Q: A phenylalanine stands out at this site: in the starting model, four side chains of the binder pack against it. The target is a DUF2267 domain-containing protein from Alphaproteobacteria, and the binder is a nanobody, numbered straight along its chain. What should I know before asking about mutations?
Target: MSETQVSALDHTVQETNVWLKELAEDHALGDRPHAYSALRAVLHALRDRLEPEQAVHLGAQLPLLVRGIYYAGWRPADTPDVTRRLDDFEARIAQELFQGFRMDPEATARAVFALMWHRLDFNEIAKVVAELPLPLRALWPEAAQSLAQARAGE
Starting nanobody: QVQLQESGGGLVQAGGSLRLSCAASGNIYRILVMGWYRQAPGKERELVAGITSGGNTNYADSVKGRFTISRDNAKNTVYLQMNSLKPEDTAVYYCAVLARLRGPNRRWYGYWGQGTQVTVSS

Co-folded model of the target and the binder:
């Protein structure tokens, strides 16, 4: 999409396409529609596990259009989801994936978290990871887990 | 390997009810999601209803208020109670599960039933 005559809108579309390309190509999430579904489902599942204040802080780090995807349908009064099991988190992702029985929700979460670690501020990701139950932390890249653990020791 | 056995389809008059069942068997460690899809002639397969291992449900807008999904975790069985049936509900209904097998492979795989025909006459 070009020539909205608003550079911020043009930029966020381009940036979102870069995110979807990385998911599709570098993380083997199929094509752009599958990558979009993966991104949406994982962001929603993550958002719903964070305290509302932390969810807002994470949202502030996202590209403008991705932020809109992230906030879609959010019910802050129902957050945080206090379940601690990995299976519960993965079920939330699988429920949202509209063609999801061929997409592994765990692999999908790992792909999106790797993307977020790559694209977003390391310190902000470490804060997010530190808030999660231990089984969910294991879905993040090892470097993100290590930084979150080091910050918890401070 | 997982086998899905569907039952409960058939012919019914508009306004009637049917209850579909699907039992999953095989070398199953865990089932994360179970659900029902349907496909009418000439149309794409669509999600009808899904239920997670924790009991959370979701429905297609076209069936909300008329269909109820439930599961019996002890029997690895999912049910679809279909009330107030309409001719538009006519389709092959497929059971689907997302499951992990016993053994070292920790991946989730999708499995489909063979389908059961539901026909709603006017």
């Amino acid at each position: 999409m070009s020539e909205t005559q608003v550079s911020a809108l043009d930029h966020t579309v381009q940036e979102t396409n870069v995110w979807l390309k990385e998911l599709a190509e570098d993380h083997a999430l199929g094509d752009r529609p599958h990558a979009y579904s993966a991104l949406r489902a994982v962001l929603h599942a993550l958002r719903d596990r964070l305290e509302p204040e932390q969810a807002v802080h994470l949202g502030a780090q996202l590209p403008l259009l991705v932020r809109g995807i992230y906030y879609a349908g959010w019910r802050p009064a129902d957050t945080p989801d206090v379940t601690r099991r990995l299976d519960d988190f993965e079920a939330r992702i699988a429920q949202e994936l509209f063609q999801g029985f061929r997409m592994d929700p765990e692999a999908t979460a790992r792909a999106v978290f790797a993307l977020m670690w790559h694209r977003l501020d390391f310190n902000e990701i470490a804060k997010v990871v530190a808030e999660l139950p231990l089984p969910l932390r294991a879905l993040w890249p090892e470097a993100a887990q290590s930084l979150a653990q080091a910050r918890a020791g401070e | 390997q997982v086998q899905l056995q569907e039952s409960g389809g058939g012919l019914v008059q508009a306004g009637g009810s049917l209850r579909l069942s699907c039992a999953a068997s095989g070398n199953i460690y865990r089932i994360l999601v179970m659900g029902w899809y349907r496909q009418a002639p000439g149309k794409e397969r669509e999600l009808v209803a899904g239920i997670t291992s924790g009991g959370n449900t979701n429905y297609a807008d076209s069936v909300k208020g008329r269909f109820t999904i439930s599961r019996d975790n002890a029997k690895n069985t999912v049910y679809l109670q279909m009330n107030s049936l309409k001719p538009e509900d006519t389709a092959v209904y497929y059971c689907a599960v997302l499951a992990r097998l016993r053994g070292p492979n920790r991946r989730w795989y999708g499995y489909w039933g063979q389908g059961t025909q539901v026909t709603v006459s006017s």

A: That every verdict on binding here is read from a computed estimate of the interface, and the structures are modelled too; nothing is measured. The phenylalanine is the target's Phe101, and the binder's Val33, Tyr37, Ala96 and Leu98 pack on it. Around it, the binder's Arg30 forms a salt bridge with the target's Asp87, Arg100 forms one with Glu106, and Trp108 hydrogen-bonds to Glu90. The starting nanobody is the first parent.

Q: Take p.Leu32Ala in CDR1 together with p.Leu98Asn in CDR3. How does that variant do?

A: It is a far poorer predicted binder, so the parent stays. Leu32 packs on the target's Asp87, Glu90 and Ala91, and Leu98 on Phe101 and Pro105. With Ala32 and Asn98, the model finds no placement it trusts. Both mutations take away greasy surface, which probably hurts, but the pair can't be separated.

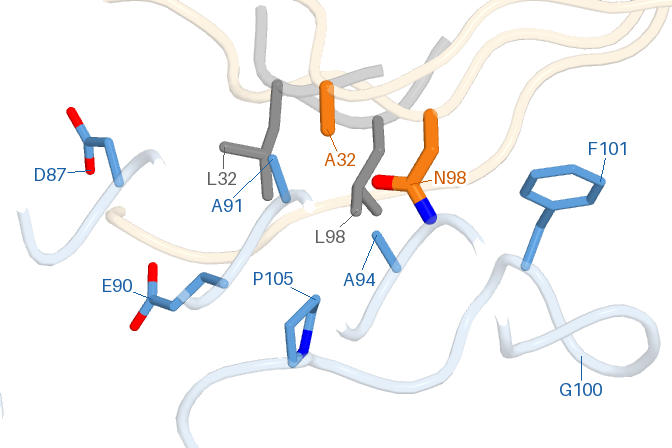
Close-up of p.Leu98Asn and p.Leu32Ala near target residues Asp87, Glu90, Ala91, Phe101 and Pro105, with old side chains gray, new ones orange and the target's residues blue. These views use one predicted model apiece and draw its polar contacts as dashes; the discussion ignores those that don't recur across predictions.

Q: What about CDR2, with p.Thr52Leu and p.Thr57Asn?

A: The calculation strongly disfavors this variant, and the parent is unchanged. Thr52 packs on the target's Ala91 and Gln95, while Thr57 hydrogen-bonds to Gln95 through its backbone. Neither contact survives in a reliable pose. A backbone bond doesn't depend directly on the side chain, so the contacts alone don't explain the loss.

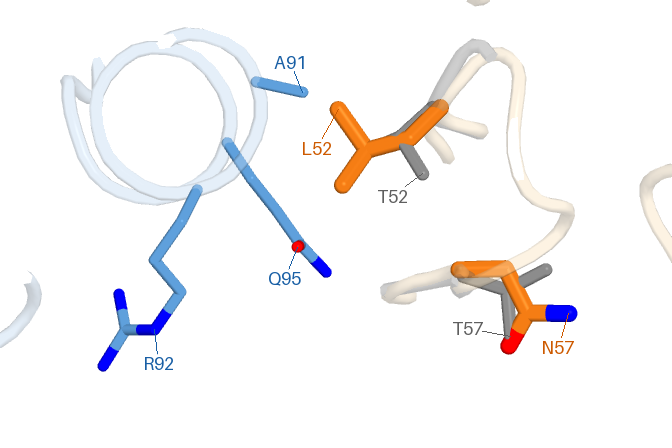
Close-up of p.Thr52Leu and p.Thr57Asn, laid onto the earlier design's pose, with target residues Ala91, Arg92 and Gln95.

Q: Next is a triple: p.Leu32Lys, p.Val33Ala and p.Gly110Ile.

A: It comes out far behind in the prediction and isn't carried forward. The parent has Leu32 on Asp87, Glu90 and Ala91, Val33 on Phe101, and a bond between the backbones of Gly110 and Phe101. The variant has no dependable pose. Val33Ala trims greasy contact with an aromatic ring, a plausible cost, though any of the three could be responsible.

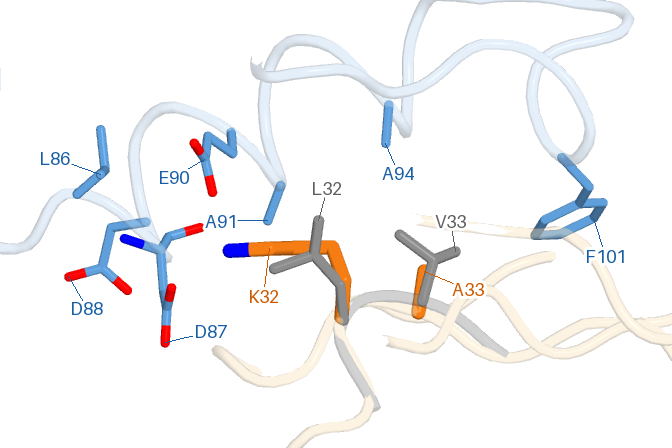
Close-up of p.Leu32Lys and p.Val33Ala, laid onto the earlier design's pose, with target residues including Asp87, Glu90, Ala91 and Phe101.

Q: And p.Asn58Tyr in CDR2 with p.Val97Asn in CDR3?

A: This one ranks far worse in the prediction, leaving the parent in place. Asn58 packs on the target's Gln95, and Val97 only grazes Phe101. Once both change, the model can't settle the interface. Tyr58 is much bulkier than asparagine and may not fit, but the data don't isolate it from Asn97.

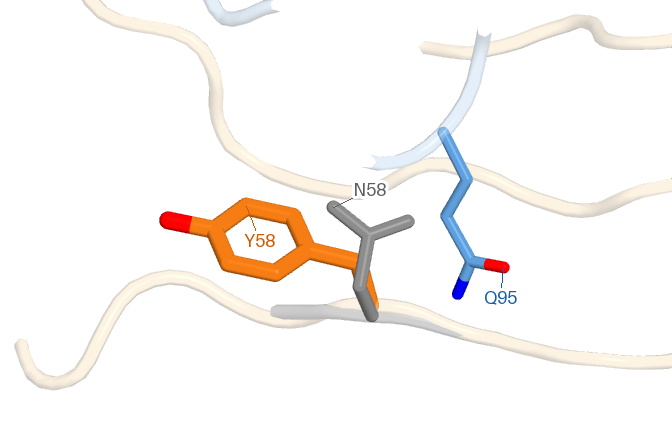
Close-up of p.Asn58Tyr, laid onto the earlier design's pose, with target residue Gln95.

Q: Now a single, mild-looking mutation, p.Leu32Ile.

A: Mild as it looks, it is a far poorer predicted binder, and the parent keeps Leu32. Leucine there packs on Asp87, Glu90 and Ala91; with isoleucine, no convincing pose emerges. The two side chains are equally greasy and equal in size, differing only in branching, so the contacts give no clear reason.

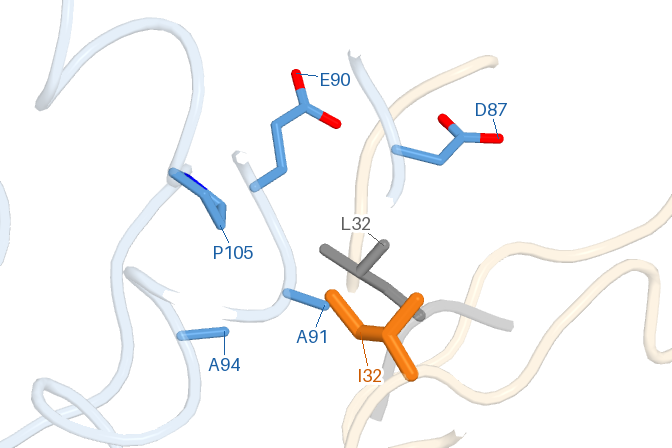
Close-up of p.Leu32Ile with target residues Asp87, Glu90, Ala91, Ala94 and Pro105.

Q: Try p.Arg30Lys, p.Leu98Asp and p.Tyr109Leu together.

A: This variant comes out ahead in the prediction and becomes the new parent. Lys30 keeps the salt bridge to the target's Asp87. Leu98 had packed on Phe101 and Pro105; Asp98 packs on Phe98 and forms a salt bridge with Arg102. Residue 109 has little contact either way. The whole pose shifts: Val33, Tyr37 and Ala96 leave Phe101, while Leu32 reaches Ala94 and Val33 packs on Ala94 and Phe98. The new pairing of opposite charges likely helps, but credit belongs to the set.

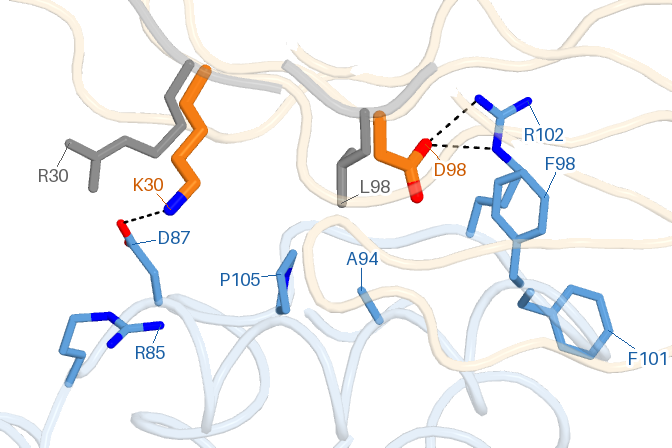
Close-up of p.Leu98Asp and p.Arg30Lys with target residues including Asp87, Phe98, Phe101 and Arg102.

Q: On that parent, what do p.Arg100Asp and p.Gly110Trp do, both in CDR3?

A: The calculation disfavors them heavily, and the parent stands. Arg100 forms a salt bridge with the target's Glu106, and Gly110 lightly touches Arg102. The variant yields no trustworthy pose. Asp100 would put a negative charge where a positive one met Glu106, a likely penalty, although Trp110 may share the blame.

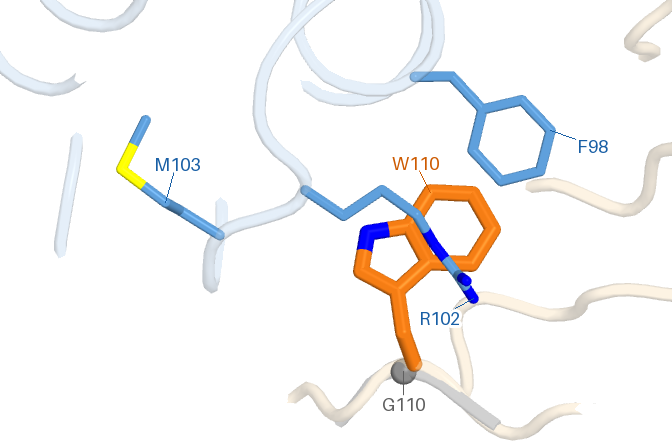
Close-up of p.Gly110Trp, laid onto the earlier design's pose, with target residues Phe98, Arg102 and Met103.

Q: Suppose p.Asn58Tyr returns, with p.Val97Gln and p.Trp108His.

A: That variant ranks far worse in the prediction and is dropped. In the parent, Asn58 has only slight contact with Gln95 and Gln99, and Val97 hydrogen-bonds to Arg102 through its backbone. Trp108 does more: it hydrogen-bonds to Glu90, makes a backbone hydrogen bond to Asp104, and packs on Asp104 and Pro105. No confident arrangement replaces these. Histidine's smaller ring probably covers less surface, but three changes came at once.

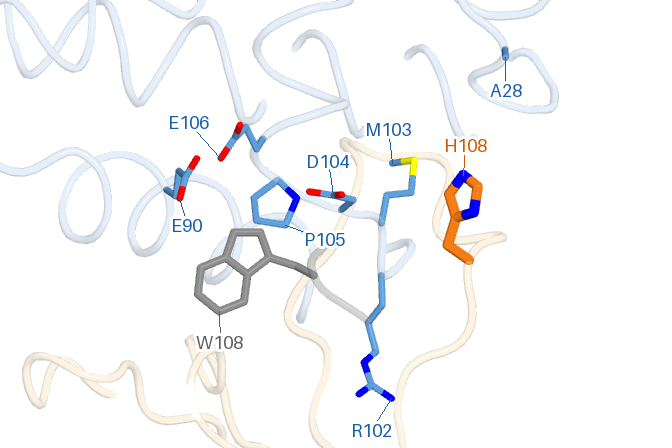
Close-up of p.Trp108His, laid onto the earlier design's pose, with target residues including Glu90, Asp104 and Pro105.

Q: What if only p.Gly110Tyr is made?

A: Alone, it is a much poorer predicted binder, so Gly110 stays in the parent. The glycine makes just a light contact with the target's Arg102, yet the tyrosine variant has no reliable pose. A large ring probably has too little room where glycine had no side chain.

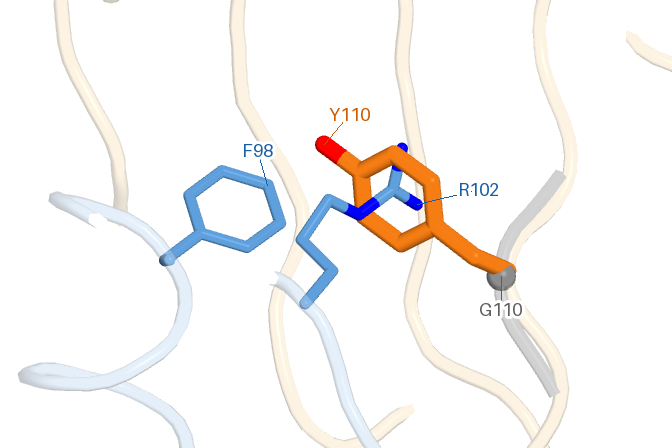
Close-up of p.Gly110Tyr, laid onto the earlier design's pose, with target residues Phe98 and Arg102.

Q: Then p.Thr52Tyr and p.Asn56Thr in CDR2, plus p.Asp98Asn in CDR3?

A: Far behind in the prediction, this variant leaves the parent as it was. Thr52 packs on the target's Gln95, which Asn56 merely brushes, while Asp98 packs on Phe98 and pairs with Arg102. The model loses its grip on all three. Asparagine has no charge to offer Arg102, a probable cost, but the CDR2 changes are tangled up with it.

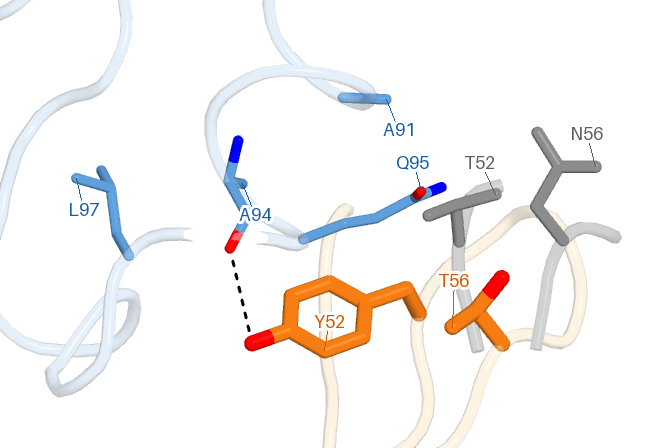
Close-up of p.Thr52Tyr and p.Asn56Thr with target residues Ala91, Ala94, Gln95 and Leu97.

Q: How about p.Gly35Phe, p.Thr52Tyr and p.Arg107Asn?

A: The prediction puts this one far below the parent, which remains. Gly35, in CDR1, lightly touches the target's Phe98; Thr52 packs on Gln95; Arg107 has a marginal contact with Asp104. None is placed with confidence afterward. Phe35 and Tyr52 both add considerable bulk, which may disrupt the fit, but no single culprit can be named.

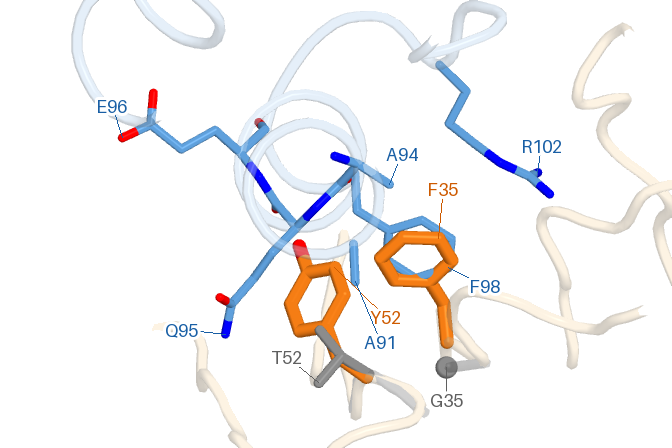
Close-up of p.Thr52Tyr and p.Gly35Phe, laid onto the earlier design's pose, with target residues including Gln95, Phe98 and Arg102.

Q: Consider two charge-preserving swaps, p.Lys30Arg and p.Asp98Glu.

A: Together they rank worse in the prediction, though without the collapse of a lost pose, and the parent is kept. Arg30 still forms the salt bridge with Asp87, now with the target's like-charged Arg85 close by. Glu98 still packs on Phe98, pairs with Arg102 and packs on it too. With both salt bridges intact, the contacts don't explain the drop.

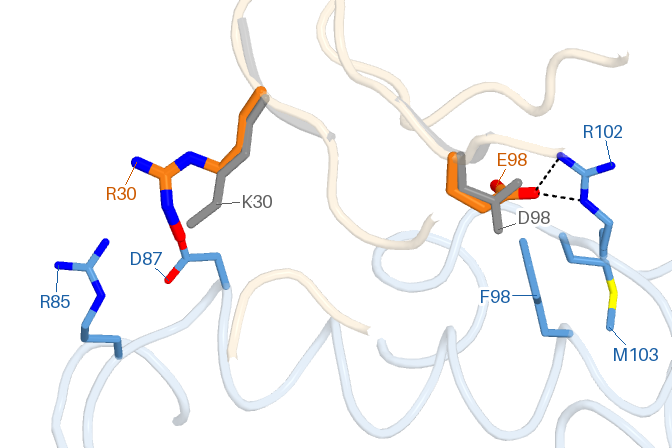
Close-up of p.Asp98Glu and p.Lys30Arg with target residues Arg85, Asp87, Phe98, Arg102 and Met103.

Q: And p.Asn56Ser by itself?

A: It is a better predicted binder and becomes the parent. Asn56 barely met the target's Gln95, whereas Ser56 hydrogen-bonds to it. Serine's small polar side chain seems to suit this polar neighbor, and as the only mutation, it earns the credit.

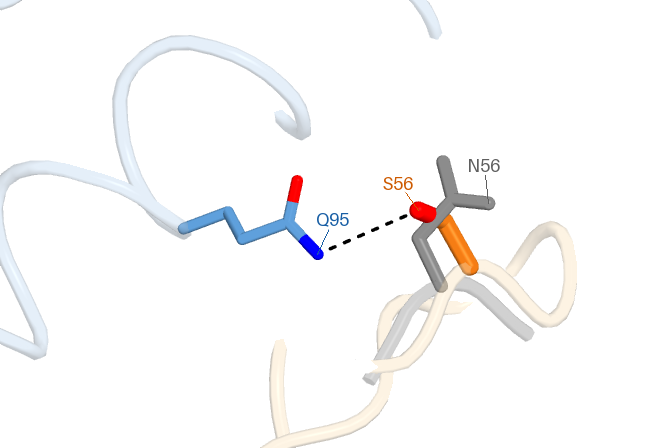
Close-up of p.Asn56Ser with target residue Gln95.

Q: With Ser56 in place, what does p.Leu32Trp do?

A: It falls far behind in the prediction, and the parent holds on to Leu32. That leucine packs on Glu90, Ala91 and Ala94 of the target. Tryptophan leaves the model without a credible pose, perhaps because it is too large for this spot.

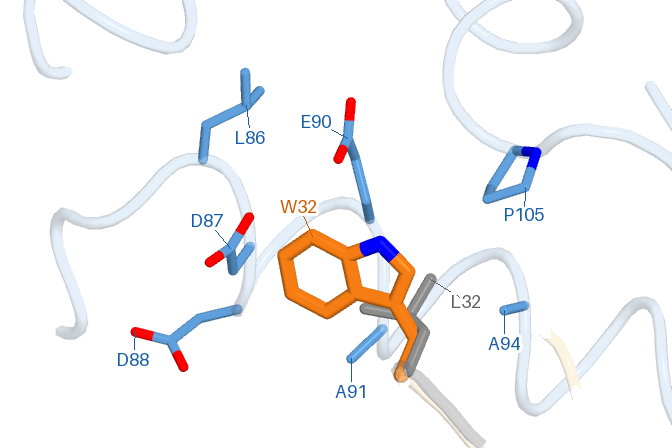
Close-up of p.Leu32Trp, laid onto the earlier design's pose, with target residues including Glu90, Ala91 and Ala94.

Q: Next, p.Asn58Ser, p.Arg107Lys and p.Gly110Trp.

A: The calculation strongly disfavors the trio, so the parent doesn't change. All three original residues touch the target only lightly: Asn58 at Gln95 and Gln99, Arg107 at Asp104, Gly110 at Arg102. Still, the variant has no reliable pose. Bulk at position 110 is a reasonable suspect, since tyrosine alone failed there in the prediction, but this variant doesn't prove it.

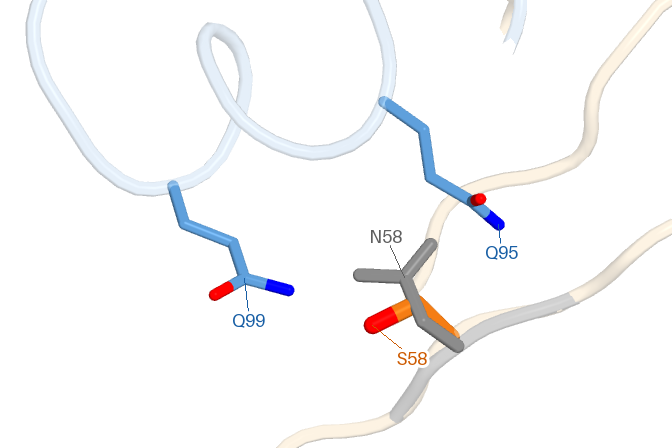
Close-up of p.Asn58Ser, laid onto the earlier design's pose, with target residues Gln95 and Gln99.

Q: Does p.Gly110Tyr fare differently on the Ser56 parent?

A: No, it is again a far poorer predicted binder, and glycine stays. This time the pose is readable. Tyr110 packs on the target's Phe98 and Arg102, but the backbone hydrogen bonds from Val97 and Tyr111 to Arg102 disappear, as does Asp98's packing on Phe98. The ring's size likely displaces neighbors that matter more.

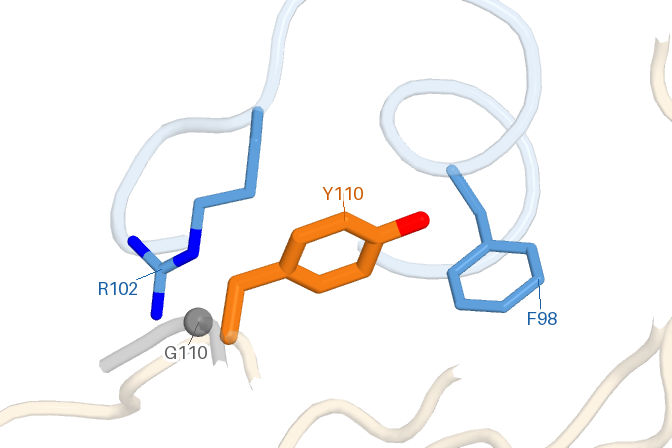
Close-up of p.Gly110Tyr with target residues Phe98 and Arg102.

Q: Finally for CDR1, p.Leu32Ile with p.Val33Ile?

A: The pair ranks better in the prediction and is carried forward. Ile32 keeps leucine's contacts with Glu90, Ala91 and Ala94. Ile33 holds Ala94 and Phe98 and also packs on Gln95, plausibly because it is slightly larger than valine. Leu32Ile failed alone in the starting design's different pose, so its share here is unclear.

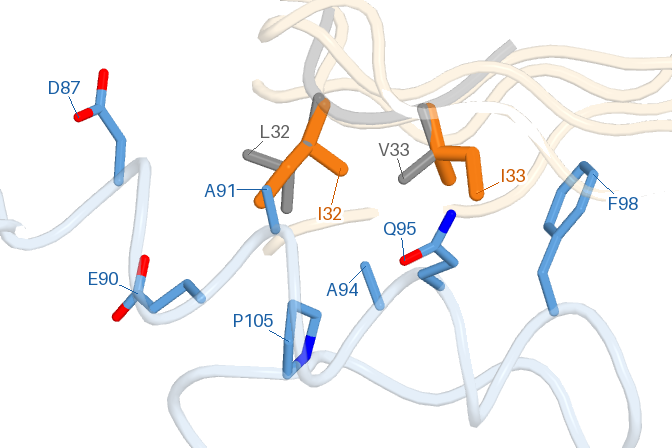
Close-up of p.Leu32Ile and p.Val33Ile with target residues including Glu90, Ala91, Ala94, Gln95 and Phe98.

Q: Which design is the overall best, then?

A: That last variant, which is a far better predicted binder than the start. It carries Lys30, Ile32, Ile33, Ser56, Asp98 and Leu109.
Final nanobody: QVQLQESGGGLVQAGGSLRLSCAASGNIYKIIIMGWYRQAPGKERELVAGITSGGSTNYADSVKGRFTISRDNAKNTVYLQMNSLKPEDTAVYYCAVDARLRGPNRRWLGYWGQGTQVTVSS

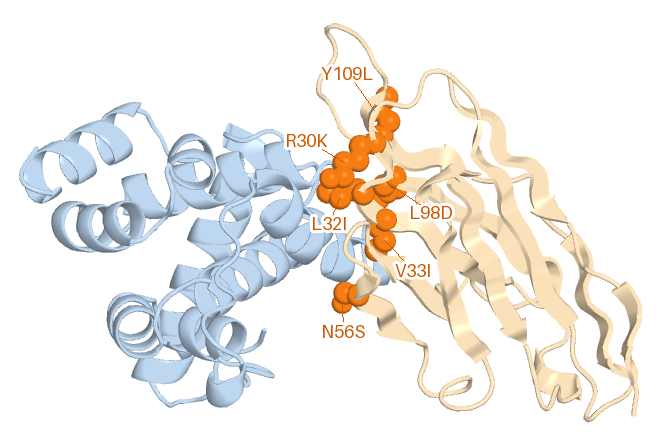
The whole final complex, with the target pale blue, the binder pale orange, and the side chains that differ from the start as orange spheres.

Q: What does this target want from a binder?

A: The predictions favor a greasy center ringed by matched charges. Positions 32 and 33 need mid-sized aliphatic side chains against Ala94 and Phe98; tryptophan at 32 is disfavored, and alanine or lysine there fared badly in combinations. Position 30 wants a positive charge for Asp87, and 100 an arginine for Glu106. Position 98 suits aspartate, facing Arg102; asparagine did poorly there, though always alongside other changes, and glutamate is unproven. Serine at 56 serves Gln95. Trp108 looks worth keeping for its many contacts, though its one replacement was never tested alone. Threonine at 52 and asparagine at 58 are also safer kept, with the same doubt. Above all, leave glycine at 110: tyrosine alone failed twice in the prediction, and no variant with a larger residue there did well.